# Antibody mutations at the surface of a HIT domain protein

The target is a HIT domain-containing protein from Sar, and the binder is an antibody Fv with a heavy chain (HC) and a light chain (LC).

Target sequence: MLGAGVRDTDPPTLFDKIISGEIPAAIVKQDDKMMAFKDINPAGPAHVLIIPKDRNGLTRLGKASVEHKEILGHLMVTAAEISNDKSLGFGDGARIVVNDGPDGGQEVMHLHVHVIGGRAMQWPPG

Starting Fv: VH: EVQLVESGGGLVQPGGSLRLSCAASGFTFEDDSMVWVRQAPGKGLEWVAFIGPDGELTYYADTMKGRFTISRDNSKNTLYLQMNSLRAEDTAVYYCTRRPLMGPPNTVWGQGTLVTVSS VL: DIQMTQSPSSLSASVGDRVTITCSASSSVFEIYWYQQKPGKSPKPWIYRTDNLESGVPSRFSGSGSGTDFTLTISSLQPEDFATYYCQHRDRHRWTFGQGTKVEIK

Predicted structure:
């Protein structure tokens, strides 16, 4: 028996409002599992955020377990597709970042993957 | 219309404490990060502190470390700055401002509240 | 920890003059912001992401630069442009301001 979707009991986040359309975003790609949209505070000429549409307890990456393998894999494949998309300003690689918890500087408690590029990225990361 | 109104400034002796408030309206307060910035008389702008939307993530300028605490009450749409162990060099106008993460991009600053630390 | 240094600290200019203010970062940054402040008033956002004018900012203003060196230019100074201008770098959570450039009437 497949469990009925376990719902995250935390309050809706800003990203839930983007998913519902309450807050507009510059959507670049989406499907039934994820949404990708441009960051309004870009760290480079190209900067995209990728989120799961169903948070499913993923307030942060540190909450992941084996049940999240498929969605996490999907987010990473989406990041790869975006990093190769020249129409978005990518094509020569990107820095892919997940900020996890306070030490990672996470501001929104809804798992999100940054794809940053369109320029050479500096080391060390910020 | 987006508005931020600072209050709680005043005259305080060195070593004293003061709590500043910033009342927010015209936007969904809990969606934004918030920032305090100060300006000493005749001087430039100095970043003081940052707080994330849920109040958990905070950052402080090195000069305020351990003396100031930024906080927020999302149920009251209010940002706070608790200032302890005040020194003469903390004399400044304190501004609050929003830092939107998504949605409407416009940034507004409050009018500021003056803190004077003097014997 | 990036430091922002503005040059000059102050300048005197006449109406109609071309004015250039520079902002130098201690290490390479992606973009900067500019603010205008008049005496007794809060800072006003003026130029965002290096070269984009905020709403209501006259077209005589422009921003440019990359890496460590950025400029704000006023092509023909007007009486309402006498103010102090600040540059700013944003490290996602931390903000760093330049010390300001005061533009005064000659």
């Amino acid at each position: 028996m497949l469990g009925a979707g376990v719902r995250d009991t935390d309050p809706p986040t800003l990203f839930d409002k983007i998913i519902s359309g309450e807050i507009p975003a510059a959507i670049v790609k989406q499907d039934d599992k994820m949404m990708a949209f441009k960051d309004i505070n870009p760290a480079g000429p190209a900067h995209v955020l990728i989120i799961p549409k169903d948070r499913n307890g993923l307030t942060r990456l540190g909450k992941a377990s084996v049940e999240h393998k498929e969605i996490l894999g999907h987010l990473m494949v989406t990041a790869a597709e975006i990093s190769n998309d020249k129409s978005l300003g990518f094509g020569d690689g990107a820095r892919i970042v997940v900020n996890d918890g306070p030490d990672g500087g996470q501001e929104v408690m809804h798992l999100h993957v940054h794809v940053i590029g369109g320029r050479a990225m500096q080391w060390p990361p910020g | 219309e987006v508005q931020l109104v600072e209050s709680g400034g005043g005259l305080v002796q060195p070593g004293g404490s003061l709590r500043l408030s910033c009342a927010a309206s015209g936007f969904t307060f809990e969606d934004d990060s918030m920032v305090w910035v100060r300006q000493a008389p005749g001087k430039g702008l100095e970043w003081v502190a940052f707080i994330g939307p849920d109040g958990e993530l905070t950052y402080y300028a090195d000069t305020m470390k351990g003396r100031f605490t930024i906080s927020r009450d999302n149920s009251k749409n209010t940002l706070y700055l608790q200032m302890n162990s005040l020194r003469a060099e903390d004399t400044a106008v304190y501004y609050c401002t929003r830092r939107p993460l998504m949605g409407p991009p416009n940034t507004v600053w409050g009018q500021g509240t003056l803190v004077t630390v003097s014997s | 920890d990036i430091q922002m240094t503005q040059s000059p600290s102050s300048l005197s200019a006449s109406v109609g003059d071309r004015v250039t203010i520079t902002c130098s970062a201690s290490s390479s940054v992606f973009e900067i912001y500019w603010y205008q402040q008049k005496p007794g008033k809060s800072p006003k956002p003026w130029i965002y992401r290096t070269d984009n004018l905020e709403s209501g900012v006259p077209s005589r203003f422009s921003g440019s630069g990359s890496g460590t060196d950025f400029t704000l230019t006023i092509s023909s100074l007007q009486p309402e442009d006498f103010a102090t201008y600040y540059c700013q770098h944003r490290d996602r959570h931390r903000w760093t301001f330049g010390q300001g450039t005061k533009v005064e009437i000659k």

The site is mostly loops, chiefly Ile40 to Pro45 and Gly105 to Met109, with helical residues Leu14, Lys17, Pro102 and Asp103 also contributing. Antibody residues always carry HC or LC and are numbered sequentially along each chain; residues without a prefix are the target's.

All structures and outcomes here come from model predictions, and none from experiment. Each candidate is built from and compared with the parent, the best design so far.

## HC Gly103→Asp and LC Arg92→Lys

Together, HC Gly103→Asp in CDR-H3 and LC Arg92→Lys in CDR-L3 are predicted to diminish binding. LC Arg92 forms salt bridges with Asp39 and Glu107 and hydrogen-bonds to the Asn41 backbone, whereas lysine only grazes the target. HC Pro100 also loses its backbone hydrogen bond to Asn41, though LC His93 gains a bond to Glu107. HC position 103 makes little contact either way. The lost polar contacts are a plausible cause, but the two mutations cannot be separated.

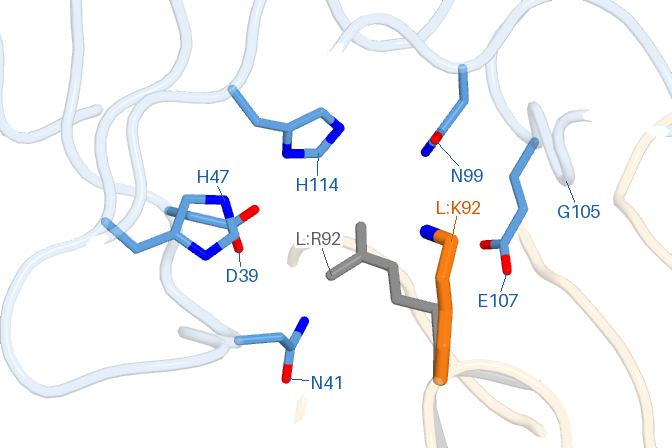
LC Arg92→Lys near Asp39, Asn41 and Glu107, with the old side chain gray, the new one orange and target residues blue. The close-ups each come from a single predicted structure, whose polar contacts are dashed; some don't hold up in repeat predictions, and the text doesn't count them.

## HC Asn106→Thr

HC Asn106→Thr, in CDR-H3, leaves predicted binding about the same, so the parent stays. Neither side chain keeps in contact with the target. The hydrogen bond from LC His93 to Glu107 appears again, without evident benefit.

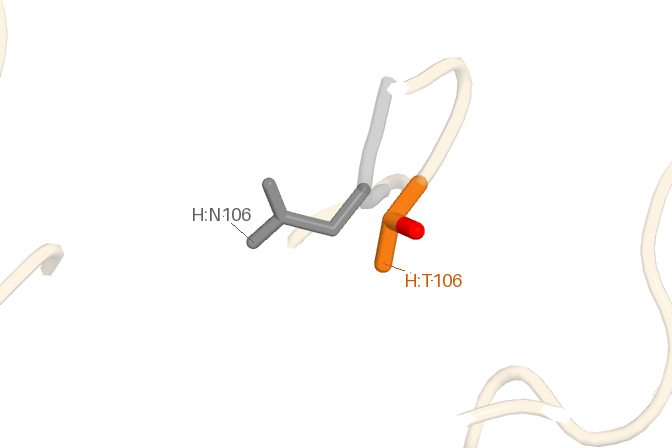
HC Asn106→Thr, with no target residue close enough to draw.

## LC Arg49→Phe

In CDR-L2, LC Arg49→Phe makes no clear difference to predicted binding and is set aside. Both residues rest against Pro42, while HC Leu57 gains contact with Glu107. An arginine's hydrocarbon stem and an aromatic ring can apparently cover this proline equally well.

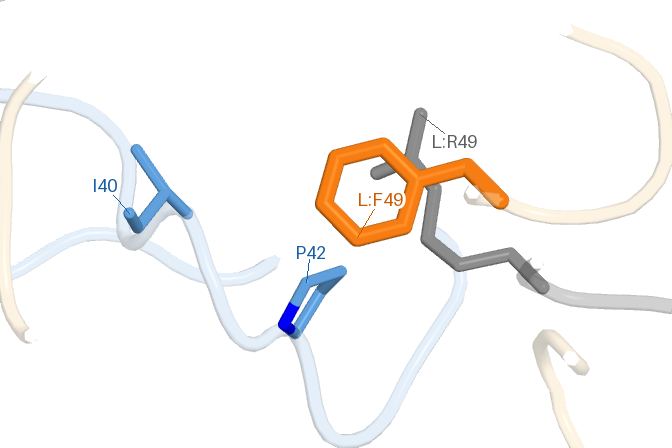
LC Arg49→Phe beside Ile40 and Pro42.

## HC Met102→Ser

HC Met102→Ser, in CDR-H3, is predicted to boost binding, and this candidate becomes the parent. Methionine reaches into a hydrophobic patch of Leu14, Ile18, Phe37 and Ile40; serine touches only Leu14. LC His93 bonds to Glu107, but it also does so in earlier candidates that bring no gain. The contacts alone do not explain the result; perhaps a small side chain lets the loop settle more comfortably.

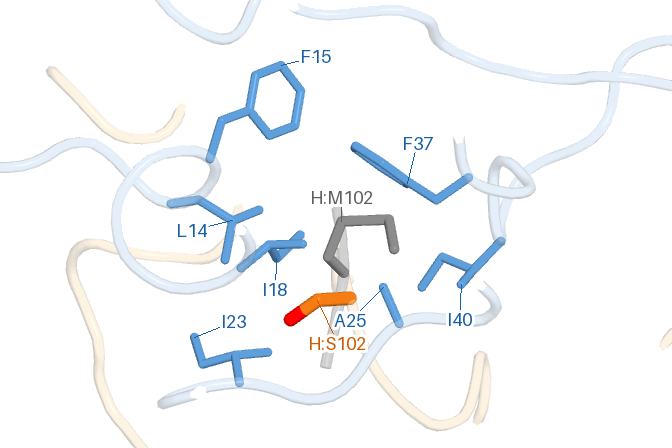
HC Met102→Ser facing Leu14, Ile18, Phe37 and Ile40.

## HC Tyr59→Arg

The model predicts a further boost in binding from HC Tyr59→Arg in CDR-H2, which is carried forward. Tyrosine merely brushes Pro102 and Gly105, while arginine hydrogen-bonds to the Pro102 backbone. A long, flexible donor suits an exposed carbonyl oxygen, and this bond likely explains the gain.

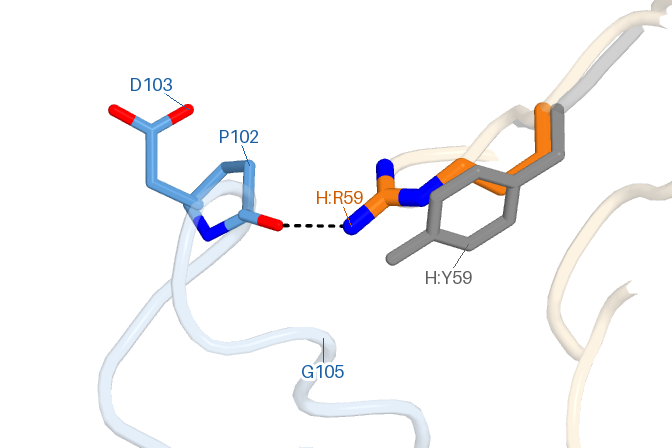
HC Tyr59→Arg near Pro102, Asp103 and Gly105.

## HC Pro53→Thr

With HC Pro53→Thr in CDR-H2, predicted binding diminishes. Proline lies against Glu107, and threonine trades that packing for a hydrogen bond to the same residue's backbone. The bond may not repay the loss of a ring that both fits the surface and stiffens the antibody loop.

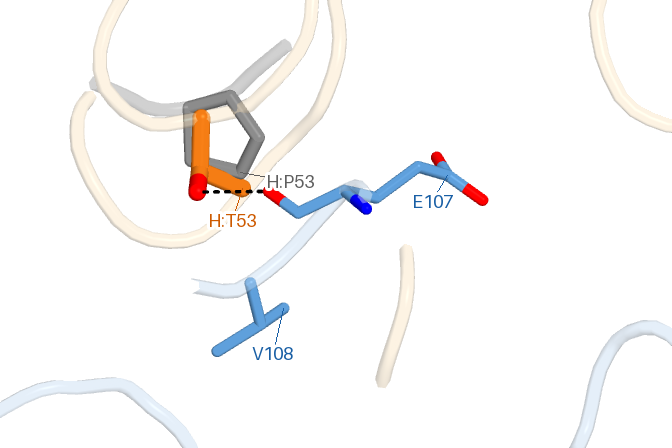
HC Pro53→Thr next to Glu107 and Val108.

## HC Leu57→His

HC Leu57→His, also in CDR-H2, is predicted to diminish binding sharply. Leucine spans Pro102, Gly105 and Glu107, but histidine retains only Gly105. A flat, polar ring seems to fit this stretch much less well than a branched aliphatic side chain.

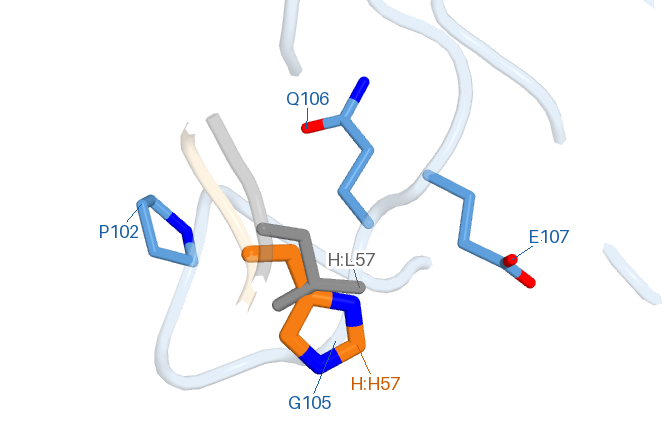
HC Leu57→His against Pro102, Gly105 and Glu107.

## HC Ser102→Lys

Back in CDR-H3, HC Ser102→Lys diminishes predicted binding. Lysine keeps the contact with Leu14 and extends to Ile23, bringing a charge toward nonpolar surface. Since methionine also trails serine here, length may be the shared problem: touching more of the target does not guarantee a better fit.

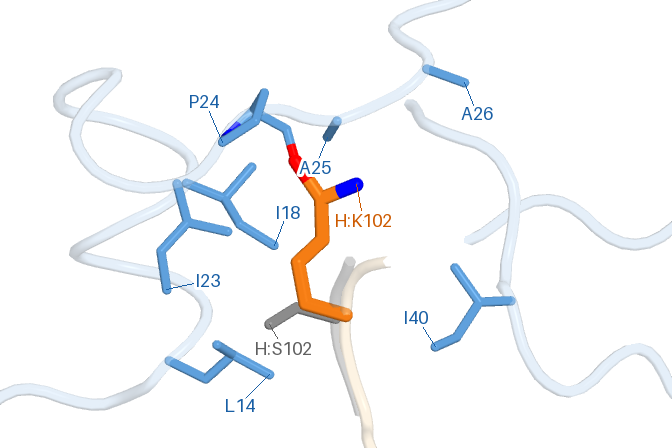
HC Ser102→Lys near Leu14, Ile23 and Ile40.

## HC Asp54→Ser and LC Arg49→Met

Pairing HC Asp54→Ser in CDR-H2 with LC Arg49→Met in CDR-L2 is predicted to boost binding, and both enter the parent. LC Arg49, which by now hydrogen-bonds to the Ile40 backbone, gives way to a methionine lying against Pro42. HC position 54 only skims Met109 before and after, but nearby HC Glu56 now packs against that residue. Added nonpolar contact or the removal of charges could help; neither mutation can take the credit alone.

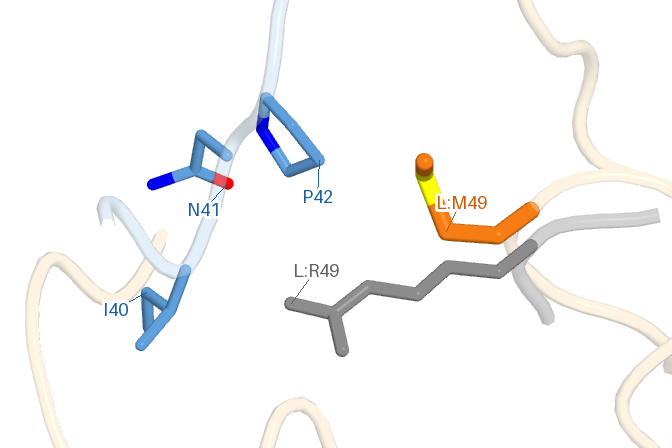
LC Arg49→Met beside Ile40, Asn41 and Pro42.

## HC Glu56→Gly and HC Arg59→Tyr

Predicted binding diminishes when CDR-H2 takes both HC Glu56→Gly and HC Arg59→Tyr. Glycine has no side chain to lay against Met109, and tyrosine gives up the hydrogen bond to the Pro102 backbone. A salt bridge between HC Glu30 and Lys17 disappears too. This agrees with the earlier preference for arginine, although glycine's share of the loss is unknown.

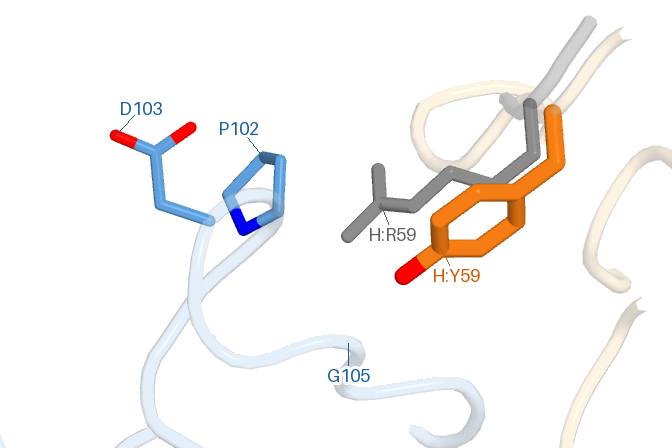
HC Arg59→Tyr near Pro102, Asp103 and Gly105.

## HC Phe50→Trp and LC Arg92→Tyr

HC Phe50→Trp in CDR-H2, combined with LC Arg92→Tyr in CDR-L3, is predicted to diminish binding greatly. Tryptophan still packs against Glu107. LC Arg92 has no stable contact in this parent, and tyrosine adds only glancing ones. The losses lie in CDR-H1: HC Ser33 no longer bonds to Glu107, HC Glu30 loses its salt bridge to Lys17, and HC Asp31 stops packing against that lysine. Added bulk near Glu107 may shift the antibody, though either mutation could be responsible.

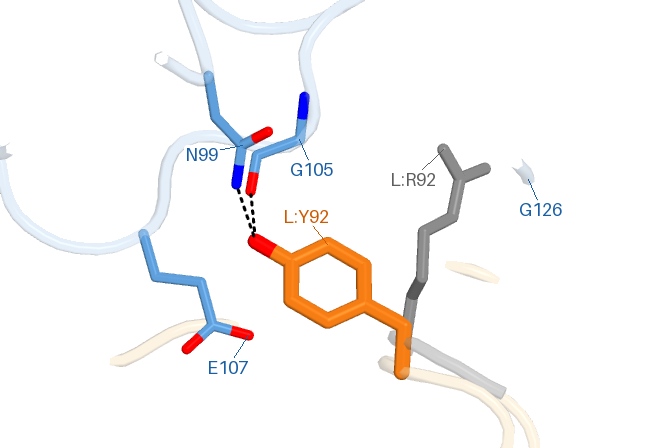
LC Arg92→Tyr near Asn99, Gly105 and Glu107.

## LC Ser28→His

Predicted binding holds steady with LC Ser28→His in CDR-L1, and the parent is retained. Both residues make only passing contact with Gln122, suggesting a peripheral position where a larger side chain finds little to engage.

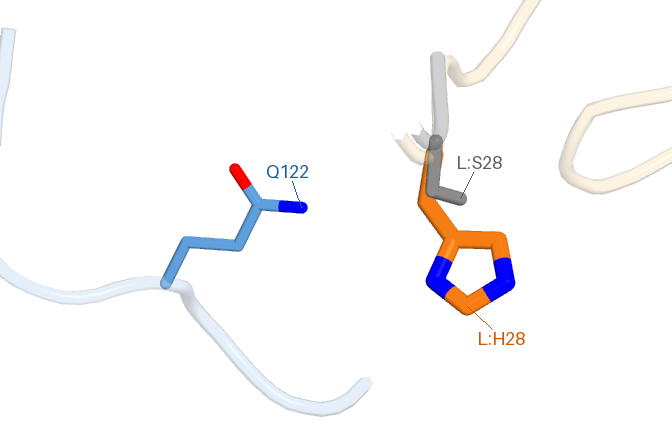
LC Ser28→His near Gln122.

## LC Phe30→Met

LC Phe30→Met, in the same loop, is predicted to diminish binding. Phenylalanine covers Pro42, Ala43, Gly44 and Pro45, while methionine lets go of Pro42. Prolines and small residues offer a good surface for a broad aromatic face, which a thin, flexible chain probably cannot match.

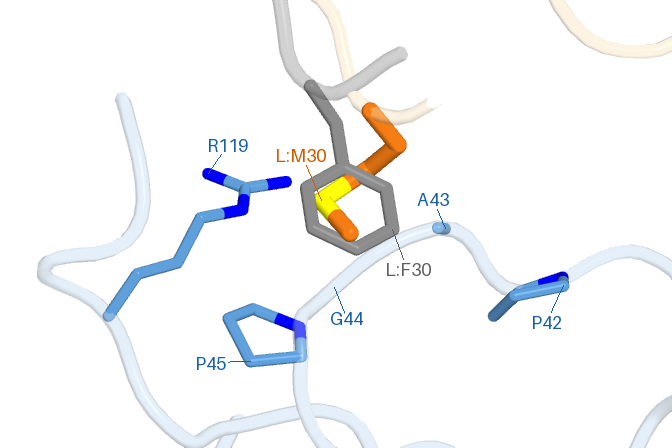
LC Phe30→Met along Pro42, Ala43, Gly44 and Pro45.

## HC Leu57→Gln

For HC Leu57→Gln in CDR-H2, the prediction is diminished binding. Glutamine keeps Pro102 and Gly105 and adds a hydrogen bond to the Pro102 backbone, but loses leucine's contacts with Gln106 and Glu107. HC Leu101 gains contact with Glu107, while LC His93 loses its bond there. As with histidine, a polar replacement covers less of the loop, suggesting that nonpolar fit matters most here.

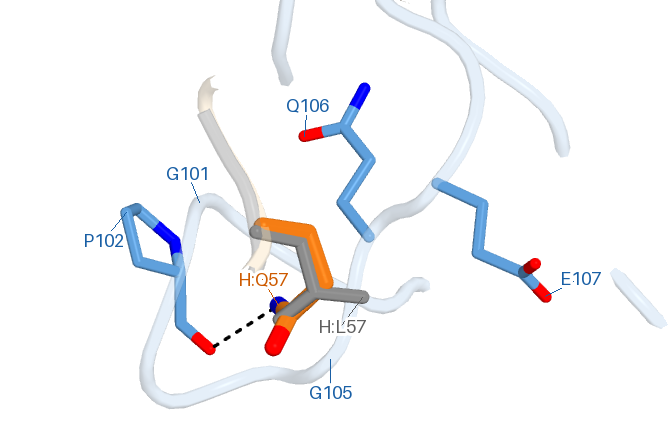
HC Leu57→Gln against Pro102, Gly105, Gln106 and Glu107.

## HC Ser33→Arg

HC Ser33→Arg, in CDR-H1, is predicted to diminish binding substantially. Serine hydrogen-bonds to Glu107; arginine packs against it and forms a salt bridge, but the existing bridge from HC Arg99 is lost. The newcomer seems to displace an established partner, crowding a region where a small hydroxyl group already fits.

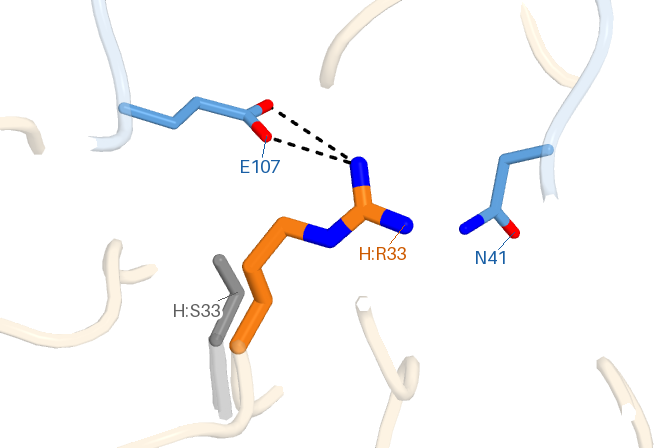
HC Ser33→Arg beside Asn41 and Glu107.

## LC His93→Tyr

LC His93→Tyr, in CDR-L3, leaves predicted binding essentially unchanged and is not kept. Both rings lie against Gly105 and Glu107 and hydrogen-bond to the Gly105 backbone. Only histidine also bonds to Glu107, so that interaction again appears dispensable.

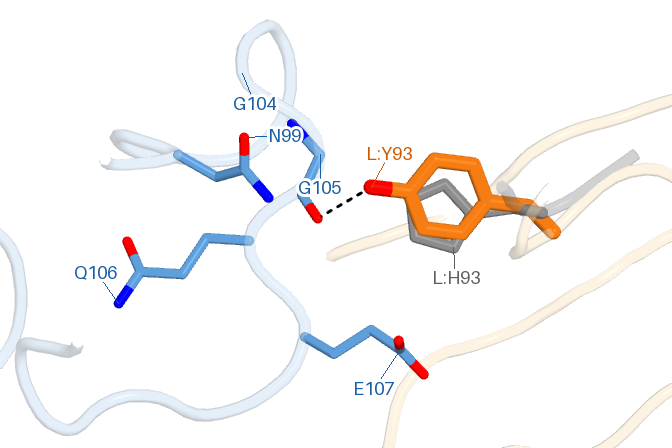
LC His93→Tyr near Gly105, Gln106 and Glu107.

## HC Pro100→Thr

The model sees little change in binding from HC Pro100→Thr in CDR-H3, so the parent stands. Either residue hydrogen-bonds to Asn41 through its own backbone, which probably explains why the side chain can change.

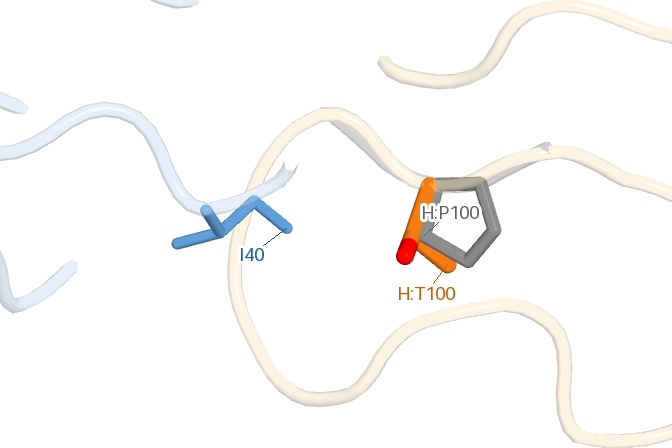
HC Pro100→Thr near Ile40.

## The final design

The best design carries HC Asp54→Ser, HC Tyr59→Arg, HC Met102→Ser and LC Arg49→Met. It is predicted to bind far better than the starting Fv, and its interface is modelled with confidence.

Final Fv: VH: EVQLVESGGGLVQPGGSLRLSCAASGFTFEDDSMVWVRQAPGKGLEWVAFIGPSGELTRYADTMKGRFTISRDNSKNTLYLQMNSLRAEDTAVYYCTRRPLSGPPNTVWGQGTLVTVSS VL: DIQMTQSPSSLSASVGDRVTITCSASSSVFEIYWYQQKPGKSPKPWIYMTDNLESGVPSRFSGSGSGTDFTLTISSLQPEDFATYYCQHRDRHRWTFGQGTKVEIK

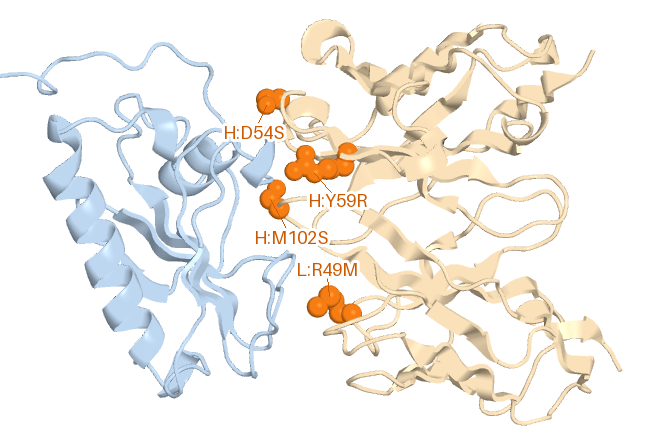
The final complex, with the target pale blue, the antibody pale orange and side chains that differ from the start as orange spheres.

## What this target wants from a binder

The predictions favor a close, uncrowded fit around Glu107, with a small hydrogen-bonding residue at HC Ser33, a salt bridge from HC Arg99, and packing from HC Phe50 and HC Pro53. Along Pro102 to Glu107, they favor aliphatic HC Leu57, a long donor at HC Arg59, and either histidine or tyrosine at LC position 93.

Pro42 to Pro45 suits the aromatic face of LC Phe30, with LC Met49 alongside, while the patch around Leu14 is best met by small HC Ser102. HC Glu30 and HC Asp31 pair with Lys17 and HC Glu56 rests on Met109, though their individual contributions are untested.

The predictions argue against extra bulk beside Glu107, long side chains at HC position 102, and polar replacements for HC Pro53 or HC Leu57. A new hydrogen bond or salt bridge is a poor trade here when it costs packing or displaces an existing partner.